Student: A single histidine sits among the acidic and hydrophobic residues of this site, on a MarR family transcriptional regulator from Paludibacterium. I have the target and a helical minibinder of 89 residues.

Target: MSSQYERFSEALIHLLKNWRSALDTRFRPFGLSQARWHVLLKLLRANQMLAQCDLALRVGIEPASLVRLLDALEREGLVRREADPQDRRAKRVSLTDAGHALALELAAIADVMRTELLANVSPEALTQTIEVLELLERQAASLQERDAGHND

Starting binder: MSERERFAEEFRRMFELFQLRSEEFRRIFRRKARERGRDYKDDPELRRAYRRLLRARLRFIEALRFIYRDDPPPEFREEKERIKRRLRR

Co-folded model of the target and the binder:
Amino acid sequence: MSSQYERFSEALIHLLKNWRSALDTRFRPFGLSQARWHVLLKLLRANQMLAQCDLALRVGIEPASLVRLLDALEREGLVRREADPQDRRAKRVSLTDAGHALALELAAIADVMRTELLANVSPEALTQTIEVLELLERQAASLQERDAGHND
Amino acid sequence: MSERERFAEEFRRMFELFQLRSEEFRRIFRRKARERGRDYKDDPELRRAYRRLLRARLRFIEALRFIYRDDPPPEFREEKERIKRRLRR
């Protein structure tokens, strides 16, 4: 028998896993691993050149893993890497026109899937859900700050 | 046909158009990459296909309003402006 708090935690975890799995399934015909389509979508959303370390953080993978992914994407003509003019040891990454076109297609597929996910959710329920999720995101960030300060 | 059904049909049509233009672009891109190696980004055929894809994307974004009830997230407005700038190049 689950408490309401346990139901919330399980529902959140399962939703995220299922959503990511559904996206991965829809993107598989493009020959893209989850890491690769995730990188392309993050670069699209950033709409600017990003330092490689910042991109690794946004995707949630190790920098060395990102380097390998970017090597492949650059070989395919989907991303461009340039030296950072303010830090010679750093590289910045952006989408090429071809990478942008592909990322837009992936984003459109995600947009369609979002309409399917939300099809039976009323506007009122959606608004309330967004408000709760935004509150929880802020509270989660606050917990991280307290934990980081605790170990001083 | 109800207004909601009309919007849903338009959304579907715009998504299909965007998929078509995206598929066209991918085929041309892959062919040019094989034929020309590294320096294919200034190819007129590829550039035309990219512009068609961008125009279809704009139409698809406009069709998204049935989801957002004419209040789309700010990022869609920003994306529209970015695409318009790319089309002016």

How do they meet?

Tutor: That histidine, H100, lies on a target helix running from about D97 to T115. The binder's first two helices lay mostly aromatic side chains along it, while arginines pair with the target's D97, E105 and D111. Every structure and effect we discuss is computed, not measured. Each round mutates the binder and compares it with the current lead, initially the starting design.

Student: What happens with F18Q in helix 1 and F60R in helix 2?

Tutor: Predicted binding is greatly reduced. F18 lay against the target's L104, E105 and A108, and F60 against A108 and D111. The variant has no reliable placement, so its contacts are unknown. Polar replacements probably cover this largely nonpolar patch badly, but neither mutation can be blamed individually.

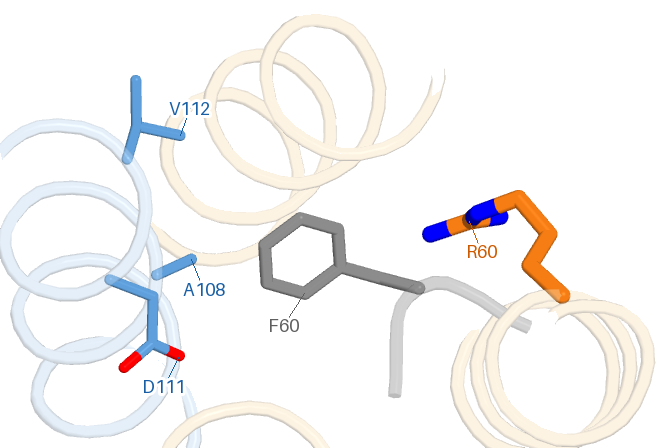
F60R near target A108, D111 and V112, with the variant overlaid on the earlier pose, the old side chain gray, the new one orange and target residues blue. Throughout, dashed lines are the polar contacts of just the one model drawn; the text goes by what most predictions agree on, which may be fewer bonds.

Student: And R89Y, at the binder's C-terminus?

Tutor: Predicted affinity is essentially unchanged. The arginine formed a salt bridge with target D97, while tyrosine finds no lasting partner. That terminal bridge appears dispensable, and the starting design remains the current lead.

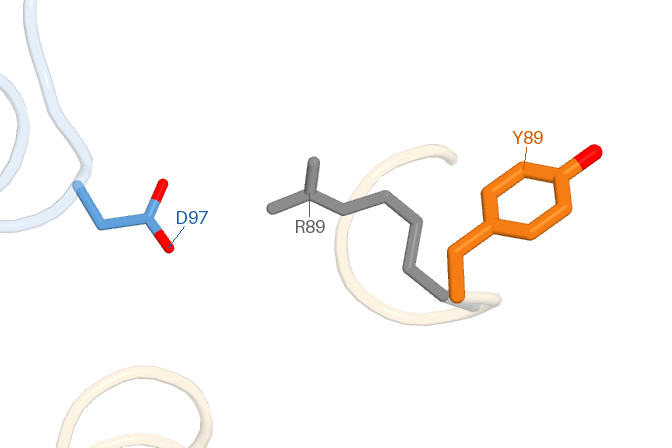
R89Y beside the target's D97.

Student: What about L17E in helix 1?

Tutor: The modelled interface holds level. Neither leucine nor glutamate keeps contact with the target, which probably explains why the new charge is tolerated. It isn't carried forward.

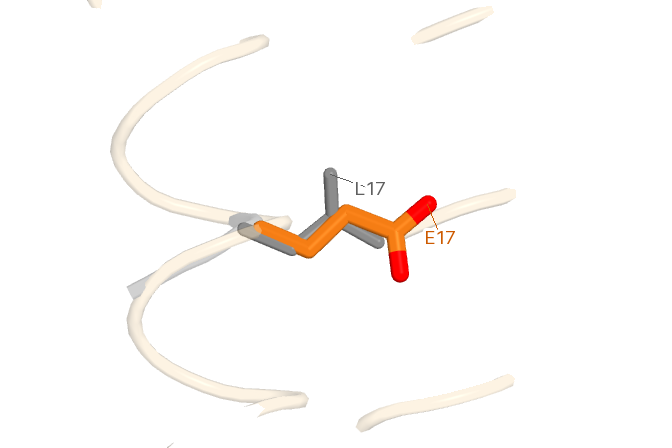
L17E, with no target residue near enough to draw.

Student: How does Y50F in helix 2 fare with R86E in helix 3?

Tutor: The pair is a poorer predicted binder. F50 keeps the tyrosine's packing against target D97 and A101 and rests on H100, but lacks the hydroxyl that hydrogen-bonded to it. E86 gives up the arginine's bridge to D97 and its contact with H100. This round cannot separate their effects.

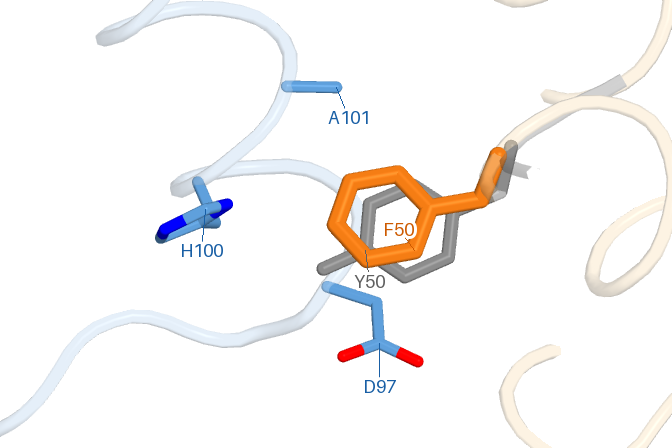
Y50F among target residues D97, H100 and A101.

Student: Suppose F29A in helix 1 is combined with R89S.

Tutor: Together they are predicted to diminish binding. F29 covered target G77 and A98, whereas alanine only grazes A98. S89 loses the bridge to D97, and the binder's R86 loses its own. Since R89Y was tolerated, I suspect the missing ring, though F29A isn't tested alone.

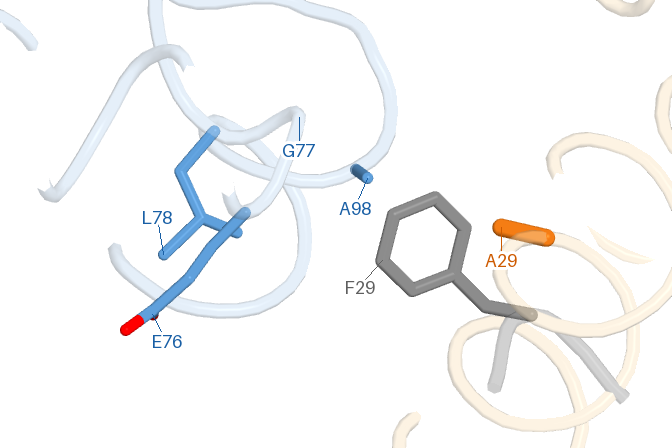
F29A near the target's E76, G77, L78 and A98.

Student: What does Q19R do in helix 1?

Tutor: Predicted binding is improved, and this becomes the current lead. Glutamine only brushed target E105. Arginine forms a salt bridge with it and lies against both E105 and I109. Its long chain and charged tip plausibly suit a spot where an acid adjoins a hydrophobic residue.

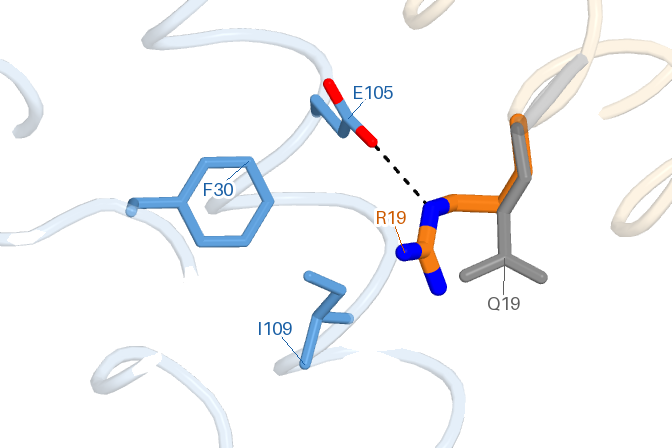
Q19R with target F30, E105 and I109.

Student: And S22R, a turn further along?

Tutor: Predicted affinity is much lower. Serine sat against target E105, and with arginine the binder cannot be placed with confidence. Although the charge complements E105, I infer there is too little room for so large a side chain.

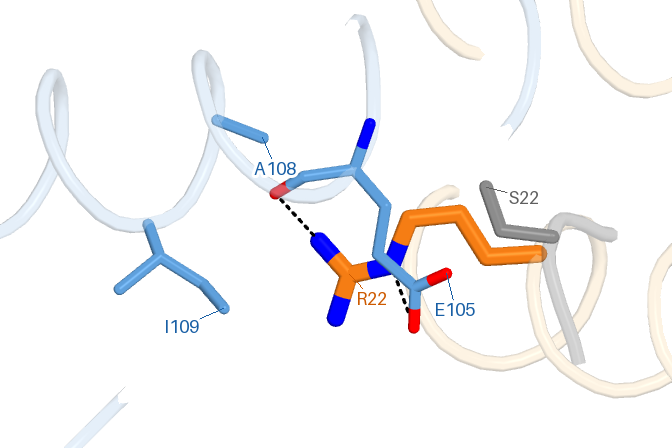
S22R near target E105, A108 and I109.

Student: How does F15W in helix 1 turn out?

Tutor: The modelled interface deteriorates. Tryptophan touches the same target residues as phenylalanine, A108, I109 and V112, but the binder's R19 stops packing against E105 and its F60 leaves D111. The larger ring may disturb the fit around it.

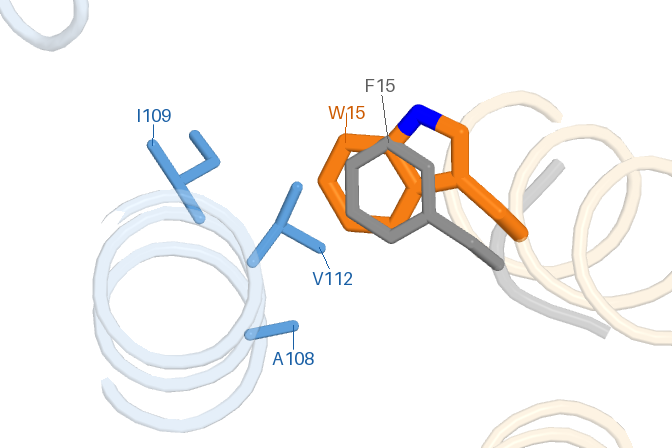
F15W against the target's A108, I109 and V112.

Student: What about K41D, in the loop after helix 1?

Tutor: It is predicted to boost binding and joins Q19R in the current lead. Lysine had no stable partner, while aspartate makes a salt bridge with target R80. That attraction apparently outweighs having the like-charged target D97 nearby and losing the contact between binder I67 and target T115.

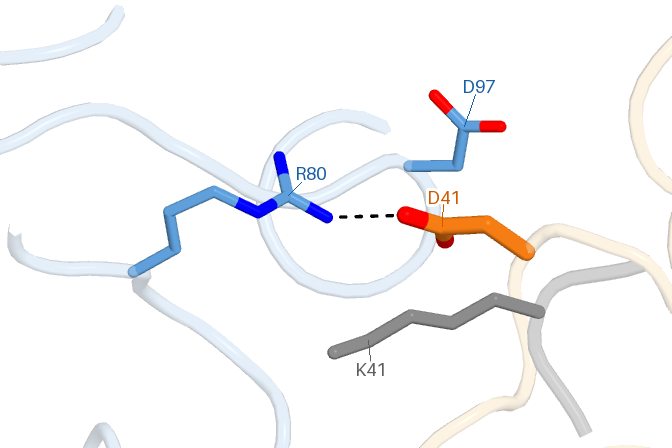
K41D near target R80 and D97.

Student: What does S22R do on this new lead?

Tutor: It is again a far poorer predicted binder. Where serine met target E105, arginine rests on A108, and the whole binder shifts. New contacts form around target E76, L78 and L102, but binder F11 leaves V112 and F15 leaves A108 and I109. This fits the idea of crowding.

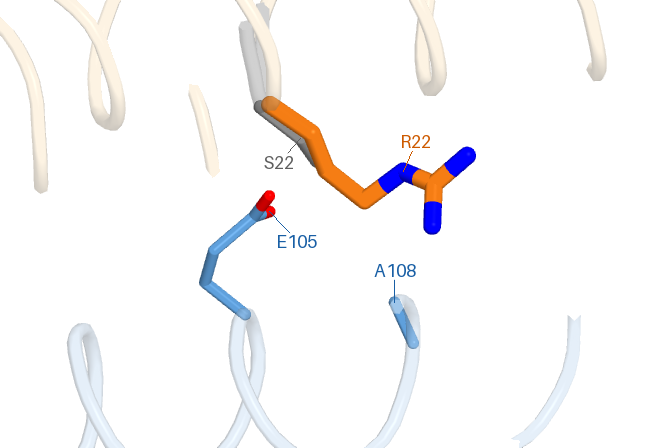
S22R with target E105 and A108, the old binder overlaid on the new pose.

Student: And F15I with F25I, both in helix 1?

Tutor: Predicted binding is sharply reduced. F15 covered target A108, I109 and V112, and F25 covered A98 and A101; no dependable pose remains. Isoleucine is hydrophobic too, but shorter and branched near the backbone, so it may not fill the same space. Either mutation, or both, could be responsible.

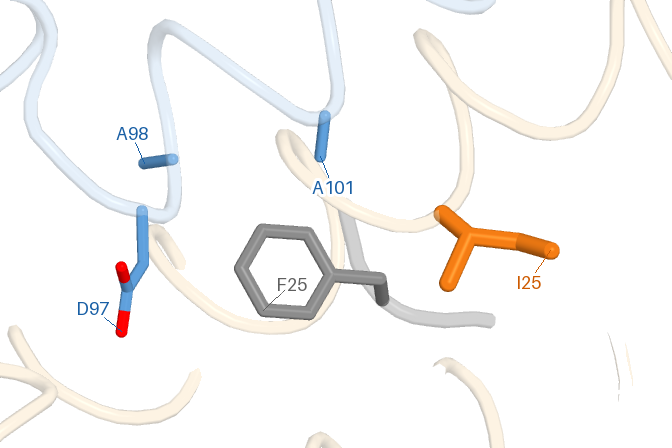
F25I near target D97, A98 and A101, with the variant overlaid on the earlier pose.

Student: What comes of R19Y together with E79N in helix 3?

Tutor: Predicted affinity stays about the same, so the current lead stands. Y19 merely skims target E105, losing the bridge and the contact with I109, and N79 drops a faint contact with target L104. Meanwhile, binder G37 gains a backbone hydrogen bond to target R75, and binder D41 meets T96. These may compensate, but the contacts don't settle why losing R19 costs so little.

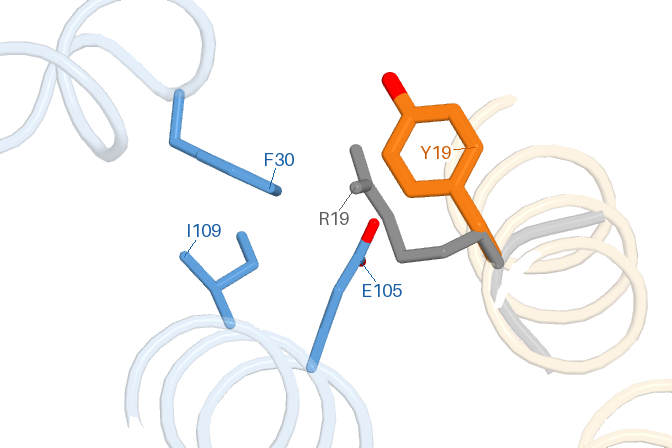
R19Y alongside target F30, E105 and I109.

Student: How about Y50K in helix 2?

Tutor: The modelled interface deteriorates badly. Lysine still hydrogen-bonds to target H100 and adds a salt bridge with D97, but the ring's packing against D97 and A101 is gone. The binder's R86 also stops resting on H100. Polar contacts apparently cannot replace the ring here.

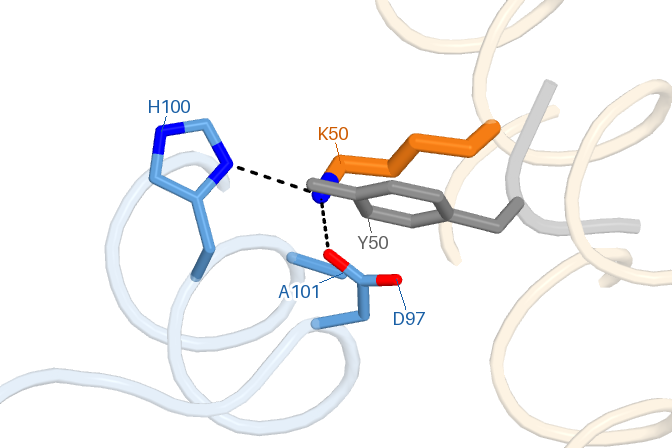
Y50K with the target's D97, H100 and A101.

Student: And R86E on its own?

Tutor: Predicted affinity is lower. Arginine bridged to target D97 and lay against H100, whereas glutamate puts a negative charge beside D97. This could also account for the earlier decline with Y50F, leaving the value of that hydroxyl unresolved.

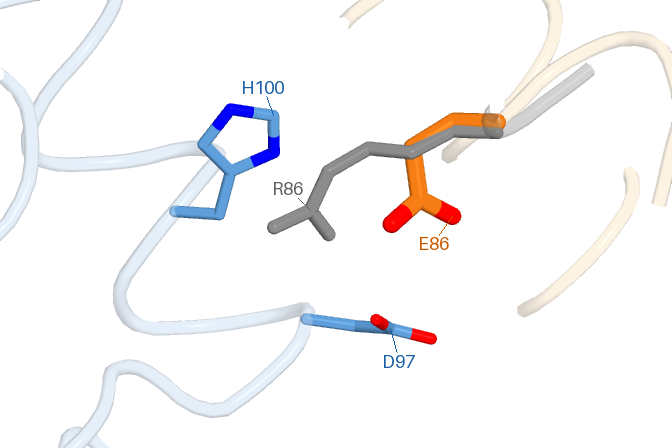
R86E near target D97 and H100.

Student: What happens with D41Y in the loop?

Tutor: That mutation is predicted to diminish binding. Tyrosine settles against target T96 but forfeits the salt bridge with R80. As neither lysine nor tyrosine matches aspartate, the negative charge seems to be what helps.

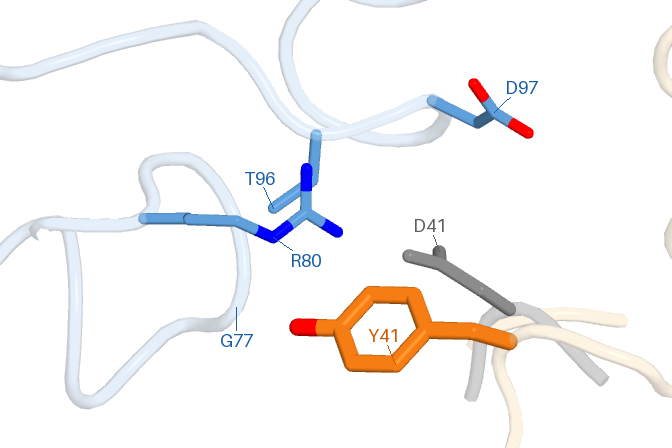
D41Y among target G77, R80, T96 and D97.

Student: And R86L, back in helix 3?

Tutor: Predicted binding is roughly unchanged, and the current lead stays. Leucine loses the bridge to target D97 and hardly reaches H100, while binder E79 gains packing against L104. So the trouble with glutamate was probably repulsion more than the missing bridge.

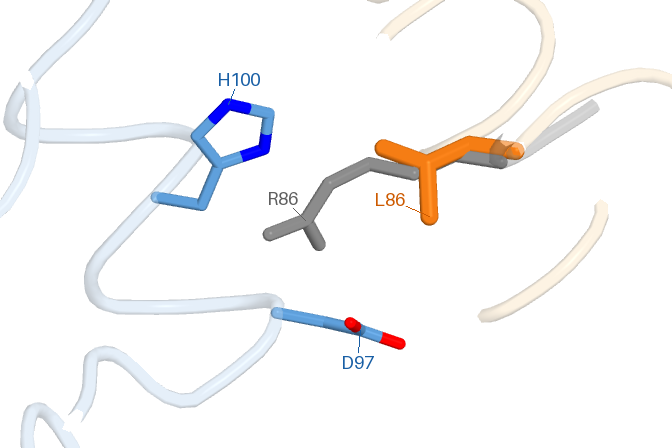
R86L beside the target's D97 and H100.

Student: What does S22M do in helix 1?

Tutor: It gives a much poorer predicted binder. Methionine keeps serine's contact with target E105 and adds A101, but binder R19 no longer packs against E105 or I109. Methionine is uncharged and arginine positive, so their shared bulk is the likely problem.

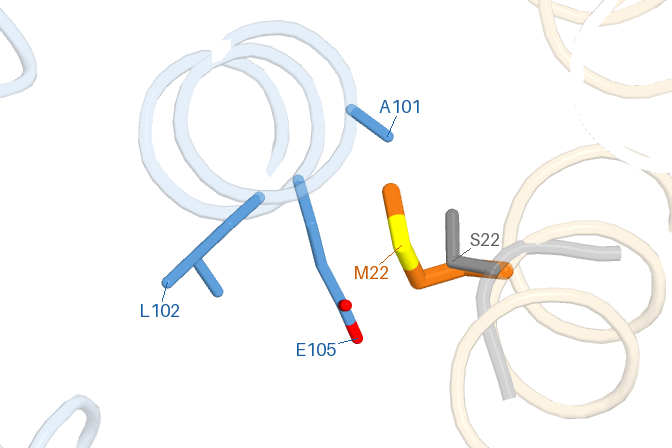
S22M near target A101, L102 and E105.

Student: How does L64K in helix 2 fare with E79Q in helix 3?

Tutor: Predicted affinity is higher, and both mutations enter the current lead. L64 had no lasting target contact, while lysine lies against target D111 and forms a salt bridge. Q79 loses the glutamate's slight touch on L104. Binder F11 now reaches target T115, binder R57 hydrogen-bonds to the L104 backbone, and binder R82 switches its hydrogen bond from target N47 to the R45 backbone. The new bridge is an appealing explanation, but removing an acid from near this acidic helix could also help.

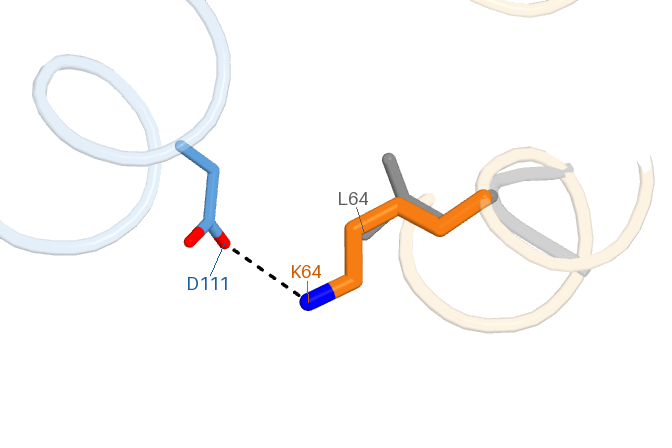
L64K next to the target's D111.

Student: Which design is best overall?

Tutor: That one, carrying Q19R, K41D, L64K and E79Q. Its predicted binding is greatly improved over the start, and its interface is modelled with confidence.

Final binder: MSERERFAEEFRRMFELFRLRSEEFRRIFRRKARERGRDYDDDPELRRAYRRLLRARLRFIEAKRFIYRDDPPPEFREQKERIKRRLRR

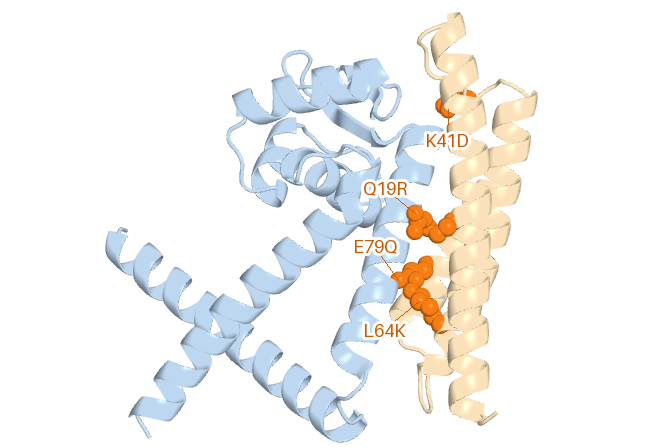
The whole final complex, with the target pale blue, the binder pale orange and side chains that differ from the start as orange spheres.

Student: So what does this target want from a binder?

Tutor: The predictions favor aromatic cover along its helix: binder F25, F29 and Y50 around target A98 and A101, and binder F11, F15, F18 and F60 from L104 to T115. The evidence is most direct for Y50, where lysine fares badly, and F15, where tryptophan is a poorer fit. F18, F25, F29 and F60 change only in pairs, and F11 is untested. Binder position 22 should stay small, like serine.

Around that core, the predictions favor complementary charges: aspartate at binder position 41 for target R80, arginine at 19 for E105, although tyrosine is tolerated alongside E79N, and lysine at 64 for D111, in company with Q79. Binder positions 17 and 89 seem forgiving, and 86 accepts arginine or leucine. Avoid an acid at 86, bulk at 22, and trading a well-seated ring for a possible salt bridge.